# Nanobody design against a bacterial MaoC-like domain-containing protein

Target sequence: MILKHWPGRTITEAADHLFCLLIGNHHPLHLDSNYAATTQFGRPVVVGNLVFETIFGMSVSDVSGKALANLAIRSIEFLNPTFHGDTVYAHTEVLKKRHSTSKLDRGIVEVRTTGTNQRAEKVCVFERAVMVPCRNGL

Starting nanobody: QVQLVESGGGLVQAGGSLRLSCAASGSTSNLDSMGWYRQAPGKERELVAAINVIFGFPYYADSVKGRFTISRDNAKNTVYLQMNSLKPEDTAVYYCAADTLRSLYPYWGQGTQVTVSS

This is the structural model for those sequences.
Amino acid sequence: MILKHWPGRTITEAADHLFCLLIGNHHPLHLDSNYAATTQFGRPVVVGNLVFETIFGMSVSDVSGKALANLAIRSIEFLNPTFHGDTVYAHTEVLKKRHSTSKLDRGIVEVRTTGTNQRAEKVCVFERAVMVPCRNGL
Amino acid sequence: QVQLVESGGGLVQAGGSLRLSCAASGSTSNLDSMGWYRQAPGKERELVAAINVIFGFPYYADSVKGRFTISRDNAKNTVYLQMNSLKPEDTAVYYCAADTLRSLYPYWGQGTQVTVSS
């Protein structure tokens, strides 16, 4: 089962710089074009954690809008770099569903969310487990 | 496991056309994207065109927009690259690539040579 998250999200330079300021990540790779020009990327790269949070947020209404708890984020893989002006798209695969062993009116859903860019390259993949309300007949 | 087999490469004069094919076999129901990269001698591999299988839209590098068309035949698990108005700078080995829902890294074909003479 694949959930397609709409719409895509363009990551602007302003958004990346604001994120850097908010979280205190001032690495010049994200903020200093002159520095970034000397790296293998040749230009500033979007903070990986911003890419992760963007595709996470894009998934919320389809995956975890009714969640009772986030139980775990198990792995985050950063694959291809994201540059200012890139658009990210996200989709989520449901891996498994089960009833909670301690509470009968809730379930646990394990999902994998994949972010791709406008070039169809994977930029981020992560898995998580969430506790959700459930009804009989799962 | 996905196996990719390219075909359709060859020698063509400038202004001519070629159509590349890439047939995917194995666990193809889980495809995420398919596309074409190329690598000329002494240059890094570059993305040429790709199709997002999940959302259904294509991407083209600026250098090939308007000349190349990527398409996919879902029934045959095959992606095509129609290359028109070929130029000598299009000379390269063209590689098919595919991602699956579960893979972190793409699968690659062996490549097919495209040579455009002036």

The site covered several target strands and adjoining loops. The nanobody's CDR2 loop lay against target Lys4, Tyr89 and His91, while CDR1 and CDR3 converged on target Lys122, with CDR3 extending to Leu79 and Val125. Numbering is sequential along each chain and follows no antibody scheme.

All structures and binding effects were computed, and none was measured. Each candidate was made from the best design so far, called the parent.

## The CDR2 aromatics and the far end of CDR3

Candidate 1 combined Y59K, S103K and L104V. In the parent, Tyr59 rested against target Gln118 and Arg119, Ser103 made a backbone hydrogen bond to target Lys122, and Leu104 nestled among target Glu77, Leu79 and Val125. Predicted affinity was much lower, and the nanobody could not be placed reliably. New lysines near positive target residues may have been repelled, and valine may have been too short to replace leucine.

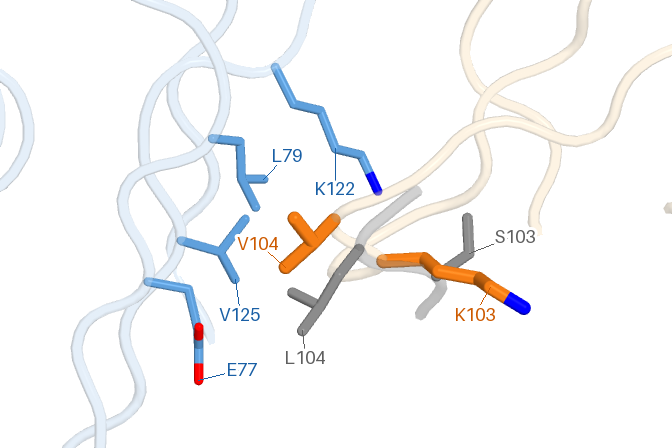
L104V and S103K overlaid on the parent's pose, with old side chains gray, new ones orange, and target Glu77, Leu79, Lys122 and Val125 blue. Each close-up shows one of several predicted models, with close polar atoms joined by dashes; a bond that most other predictions lack is treated as absent in the text.

Candidate 2 carried D32N, Y59L and D99Y. Asp32 had formed a salt bridge with target Lys122, Asp99 had leaned on that lysine, and Tyr59 had covered target Gln118 and Arg119. The result was far lower predicted affinity, with no dependable binding geometry. Losing the charge at binder position 32 or the ring at 59 could have been responsible, but the three changes could not be separated.

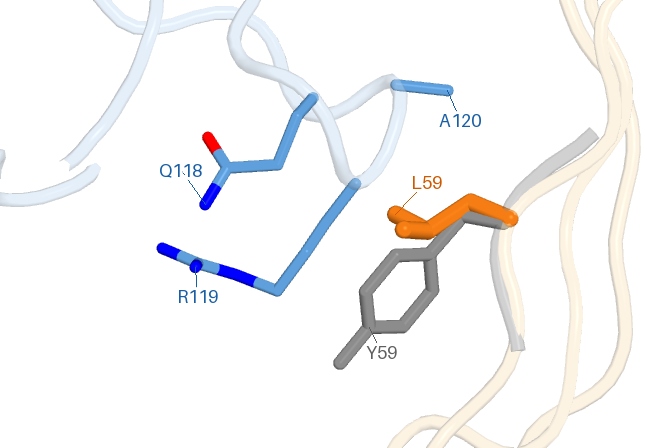
Y59L overlaid on the parent's pose, beside target Gln118, Arg119 and Ala120.

In candidate 3, F55H and F57S replaced two rings that lay against target Tyr89; Phe55 also met target Lys4 and Ala90. Predicted affinity came out much lower, and the pose was uncertain. Histidine keeps a flat ring whereas serine removes most of the packing surface, making F57S the likelier cause.

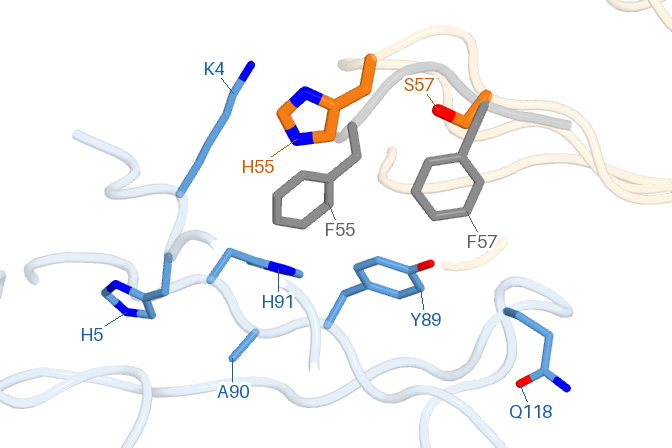
F55H and F57S overlaid on the parent's pose, near target Lys4, Tyr89, His91 and Gln118.

Candidate 4 paired R102K with L104I. Arg102 had a salt bridge to target Glu93, though it sat near the like charge of target Arg112, and Leu104 contacted target Glu77, Leu79 and Val125. This pair gave far lower predicted affinity and no trustworthy pose. Both changes preserved chemical class, suggesting that reach or shape mattered at one or both positions.

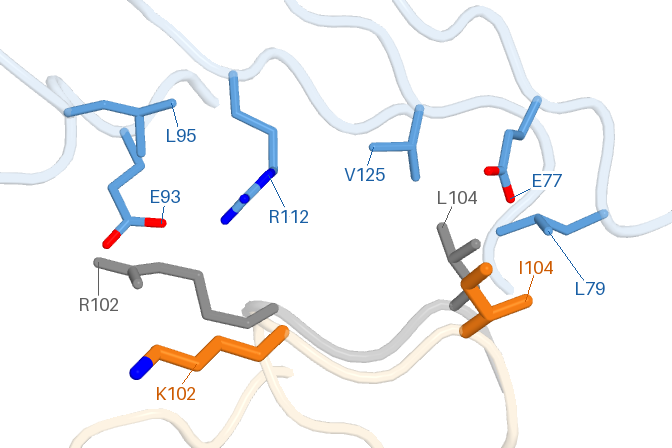
L104I and R102K with target Glu77, Leu79, Glu93, Arg112 and Val125.

Candidate 5 joined Y59T to L104I, altering the tyrosine on target Gln118 and Arg119 and the leucine beside target Leu79 and Val125. Predicted affinity was again much lower, and the placement remained unresolved. Threonine and isoleucine branch close to the backbone and may have fitted these surfaces poorly, although neither was tested alone.

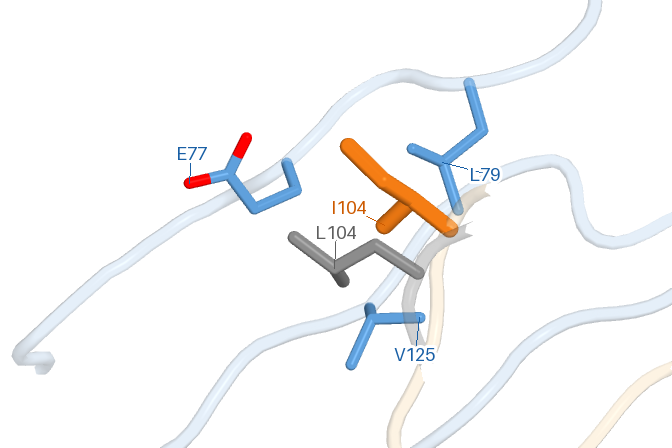
L104I overlaid on the parent's pose, against target Glu77, Leu79 and Val125.

## Around target His91, Ala120 and Lys122

Candidate 6 introduced D32E and N52S. Asp32 had paired with target Lys122, while Asn52 only grazed target Thr116 and Ala120. Predicted affinity was higher, and this design became the parent. Glu32 kept the salt bridge and also reached target His91, packing and hydrogen bonding there, while Ser52 just brushed target Ala120. Binder Leu101 gained a backbone hydrogen bond to target Arg112, and binder Asp99 eased away from target Lys122. Glutamate's extra carbon probably let one side chain serve two partners, though N52S may have contributed.

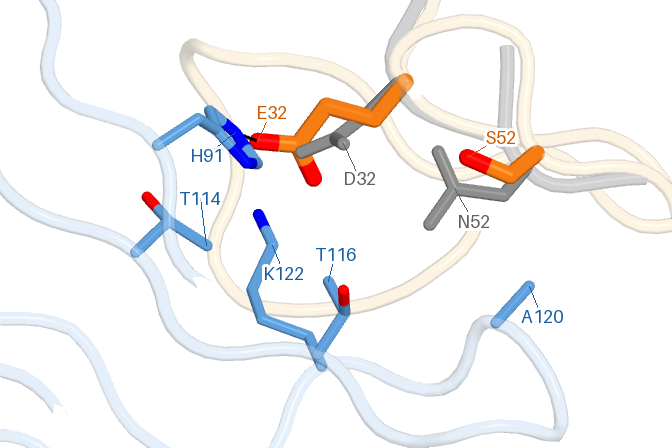
D32E and N52S with target His91, Thr116, Ala120 and Lys122.

Candidate 7 changed CDR2 through I51L, S52G and F57I. Ile51 and Ser52 had made only glancing contact with target Ala120, whereas Phe57 lay on target Tyr89 and Gln118. A much lower predicted affinity followed, without a reliable model of the complex. Isoleucine may have been a poor substitute for the flat ring, and glycine may have loosened the loop.

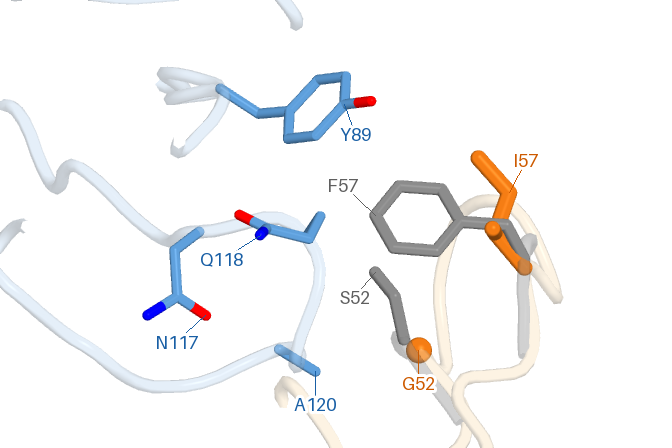
F57I and S52G overlaid on the parent's pose, near target Tyr89, Gln118 and Ala120.

E32T, T100K and S103D made up candidate 8. Glu32 had linked target His91 and Lys122, and both Thr100 and Ser103 held that lysine through their backbones. Predicted affinity was lower. Lys100 and Asp103 kept the backbone bonds, but Thr32 lost target His91 and scarcely reached the lysine. Binder Leu101 and Arg102 settled against target Glu93, and Leu101 lost its bond to target Arg112. Removal of the long acidic side chain at position 32 was the simplest explanation.

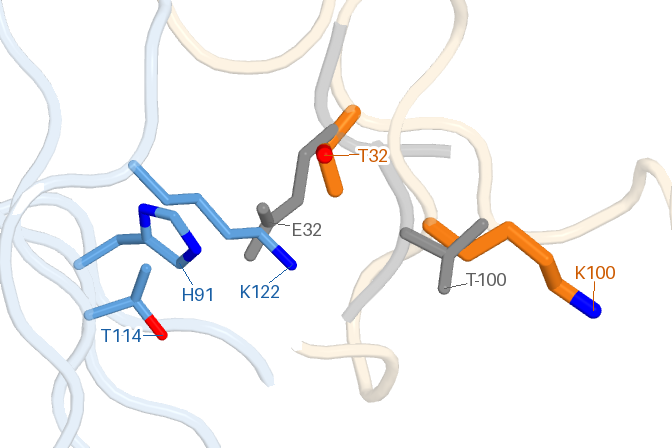
E32T and T100K with target His91, Thr114 and Lys122.

## The CDR2 tip beside target Lys4 and Tyr89

Candidate 9 combined F55H and S103A. Phe55 had rested on target Lys4 and Tyr89, and the Ser103 backbone bonded to target Lys122. Predicted affinity was essentially unchanged, so the parent stayed. His55 lay against target Tyr89 and Ala90 and hydrogen bonded to target His91. Ala103 retained the backbone bond, while binder Leu101 lost its bond to target Arg112. Gains and losses may have cancelled, and the tolerance of histidine pointed further toward F57S as the problem in candidate 3.

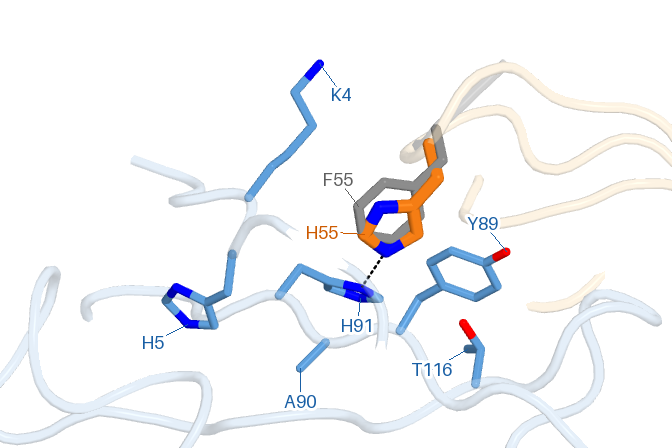
F55H with target Lys4, Tyr89, Ala90 and His91.

Candidate 10 brought together V53I, F55H and G56E. Neither Val53 nor Gly56 had a persistent target contact, while Phe55 touched target Lys4 and Tyr89. With higher predicted affinity, it became the parent. Glu56 formed a salt bridge with target Lys4, His55 repeated its contacts from candidate 9, and Ile53 made no lasting contact. Because F55H had brought no net gain alongside S103A, the new charge pair seemed the likeliest source of improvement, though it was not isolated.

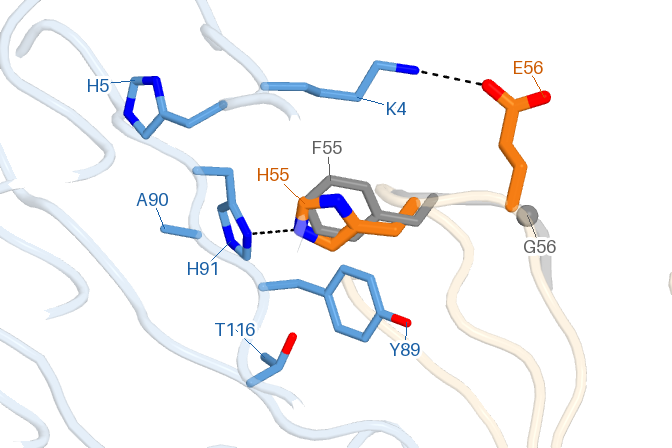
F55H and G56E with target Lys4, Tyr89, Ala90 and His91.

## The target loop from Gln118 to Lys122 and its flanks

Candidate 11 carried M34V, P58T and D99Y. Met34 and Pro58 had no consistent contact with the target, and Asp99 only skimmed target Ala120 and Lys122. Predicted affinity was higher, and all three changes passed into the new parent. Tyr99 packed against target Glu121 and Lys122 and hydrogen bonded to target Asn80, while binder Leu101 gained a backbone bond to the same lysine. The ring plausibly filled underused space; Val34 and Thr58 did not engage the target, so any effect of theirs was probably indirect. D99Y had also appeared in candidate 2, showing that a poor combination need not rule out each of its changes.

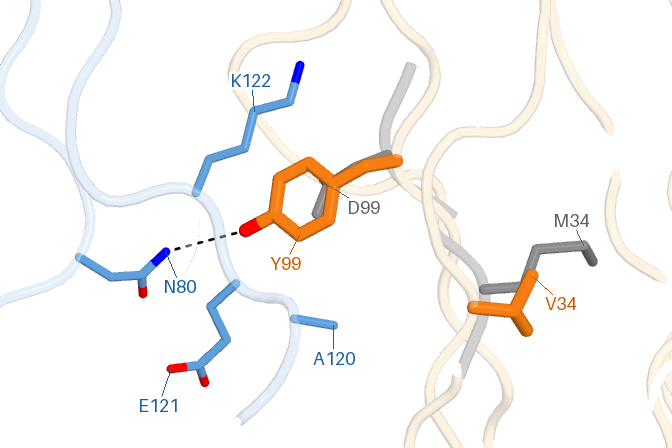
D99Y and M34V with target Asn80, Ala120, Glu121 and Lys122.

Candidate 12 tested S33I, F57R and R102K. Ser33 had hydrogen bonded to the backbone of target Ala120, Phe57 covered target Tyr89 and Gln118, and Arg102 paired with target Glu93. These changes left predicted affinity lower. Ile33 offered only packing, Arg57 packed and hydrogen bonded with target Tyr89 but left Gln118, and Lys102 made no salt bridge. Among other shifts, binder Tyr59 moved from target Arg119 to Ala120, and binder Tyr99 traded its bond to target Asn80 for one to the Lys122 backbone. The new contacts apparently did not repay the lost polar ones.

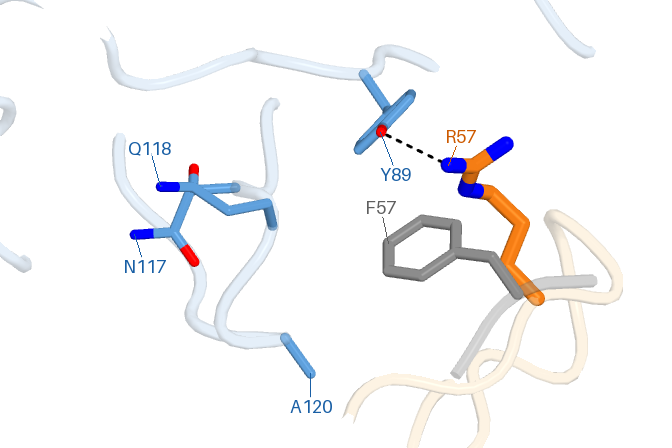
F57R with target Tyr89, Asn117, Gln118 and Ala120.

In candidate 13, the changes were S52D, Y99W and Y105L. Ser52 had lightly touched target Ala120, Tyr99 engaged target Asn80, Glu121 and Lys122, and Tyr105 lay on target Leu79. Predicted affinity was lower than the parent's. Trp99 kept the packing but not the hydrogen bond, Leu105 lost steady contact, and Asp52 remained marginal. Binder Tyr59 also slipped off target Gln118. The hydroxyl at position 99 and the ring's reach at 105 may both have mattered.

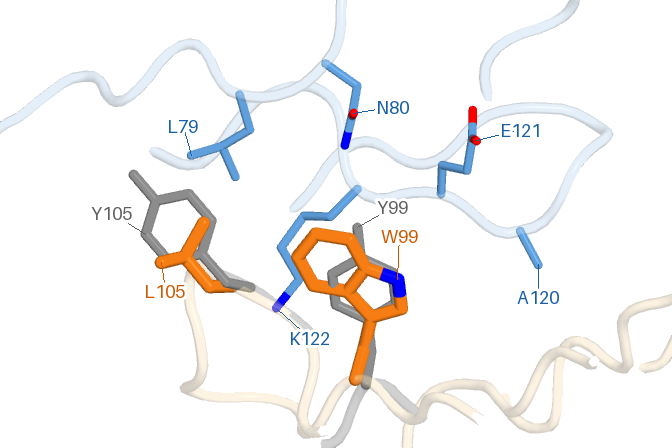
Y99W and Y105L with target Leu79, Asn80, Glu121 and Lys122.

Candidate 14 replaced three serines through S33A, S52G and S103K. Ser33 had bonded to the backbone of target Ala120, Ser52 grazed that residue, and the Ser103 backbone held target Lys122. Predicted affinity proved far lower. Ala33 lost the hydrogen bond and Gly52 had no stable contact, although Lys103 kept its backbone bond. Binder Glu56 lost its salt bridge, and binder Tyr99 left target Asn80 and Glu121; new packing by His55 and Tyr99 apparently did not compensate. A looser CDR2 or added positive charge near target Lys122 could explain this, consistent with candidates 7 and 1.

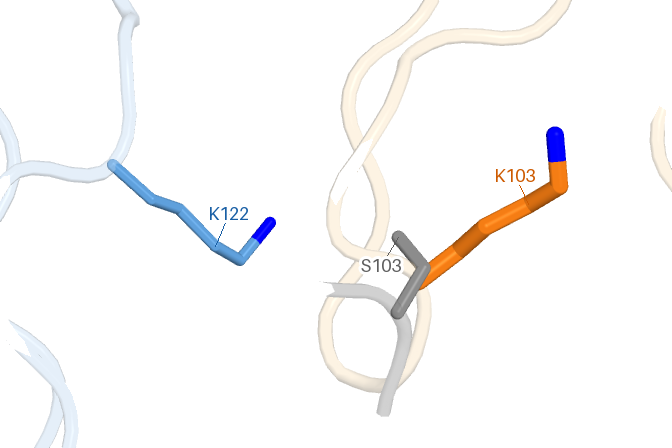
S103K beside target Lys122.

Candidate 15 combined I54V, F57L and T100I. Ile54 had packed against target Lys4 and His91, with a backbone bond to the former. Phe57 spanned target Tyr89 and Gln118, and the Thr100 backbone bonded to target Lys122. The outcome was lower predicted affinity. Val54 retained only target His91 and Leu57 only target Tyr89, while Ile100 kept its bond. The binder also lost the Glu56 salt bridge and Leu101's bond to target Lys122. The smaller CDR2 side chains probably supported that loop less well around target Lys4.

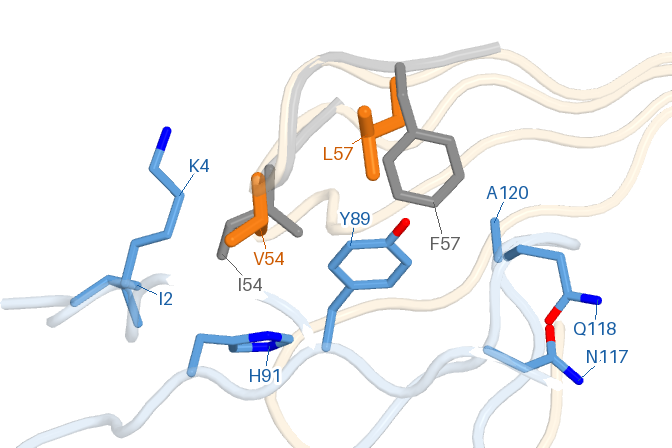
I54V and F57L with target Lys4, Tyr89, His91 and Gln118.

## The whole interface

Candidate 11 was the best design overall, with much higher predicted affinity than the start and a confidently modelled interface. It carried D32E, M34V, N52S, V53I, F55H, G56E, P58T and D99Y.

Final sequence: QVQLVESGGGLVQAGGSLRLSCAASGSTSNLESVGWYRQAPGKERELVAAISIIHEFTYYADSVKGRFTISRDNAKNTVYLQMNSLKPEDTAVYYCAAYTLRSLYPYWGQGTQVTVSS

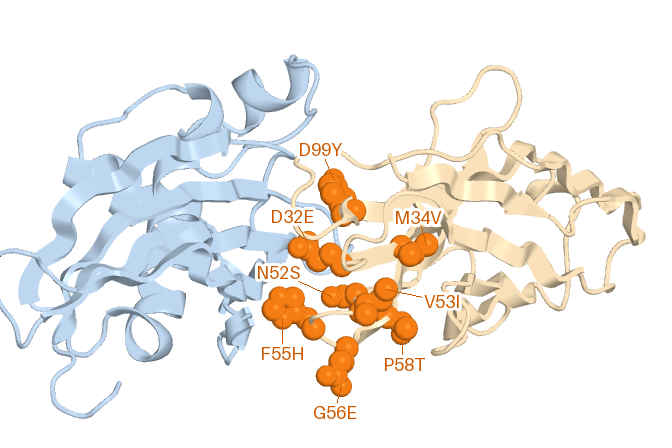
The final complex, with the target pale blue, the nanobody pale orange, and side chains that differ from the start as orange spheres.

The predictions favored a binder that surrounded target Lys122, using a Glu32 long enough to reach target His91 as well, a Tyr99 that also bonded to target Asn80, and the CDR3 backbone at positions 100, 101 and 103. They also favored Glu56 opposite target Lys4, Arg102 opposite target Glu93, and a small hydrogen bond donor, Ser33, beside target Ala120. The preferred packing came from binder Ile54 and Leu104 and from aromatic rings at 57, 59 and 105, with histidine or phenylalanine tolerated at 55.

Designs fared worse in the predictions when they lost the rings at 57, 59 or 105, shortened Ile54, removed the acid at 32, or placed valine or isoleucine at 104, glycine at 52, or lysine at 102 or 103. These are the changes to avoid, although each was seen only in combination with others.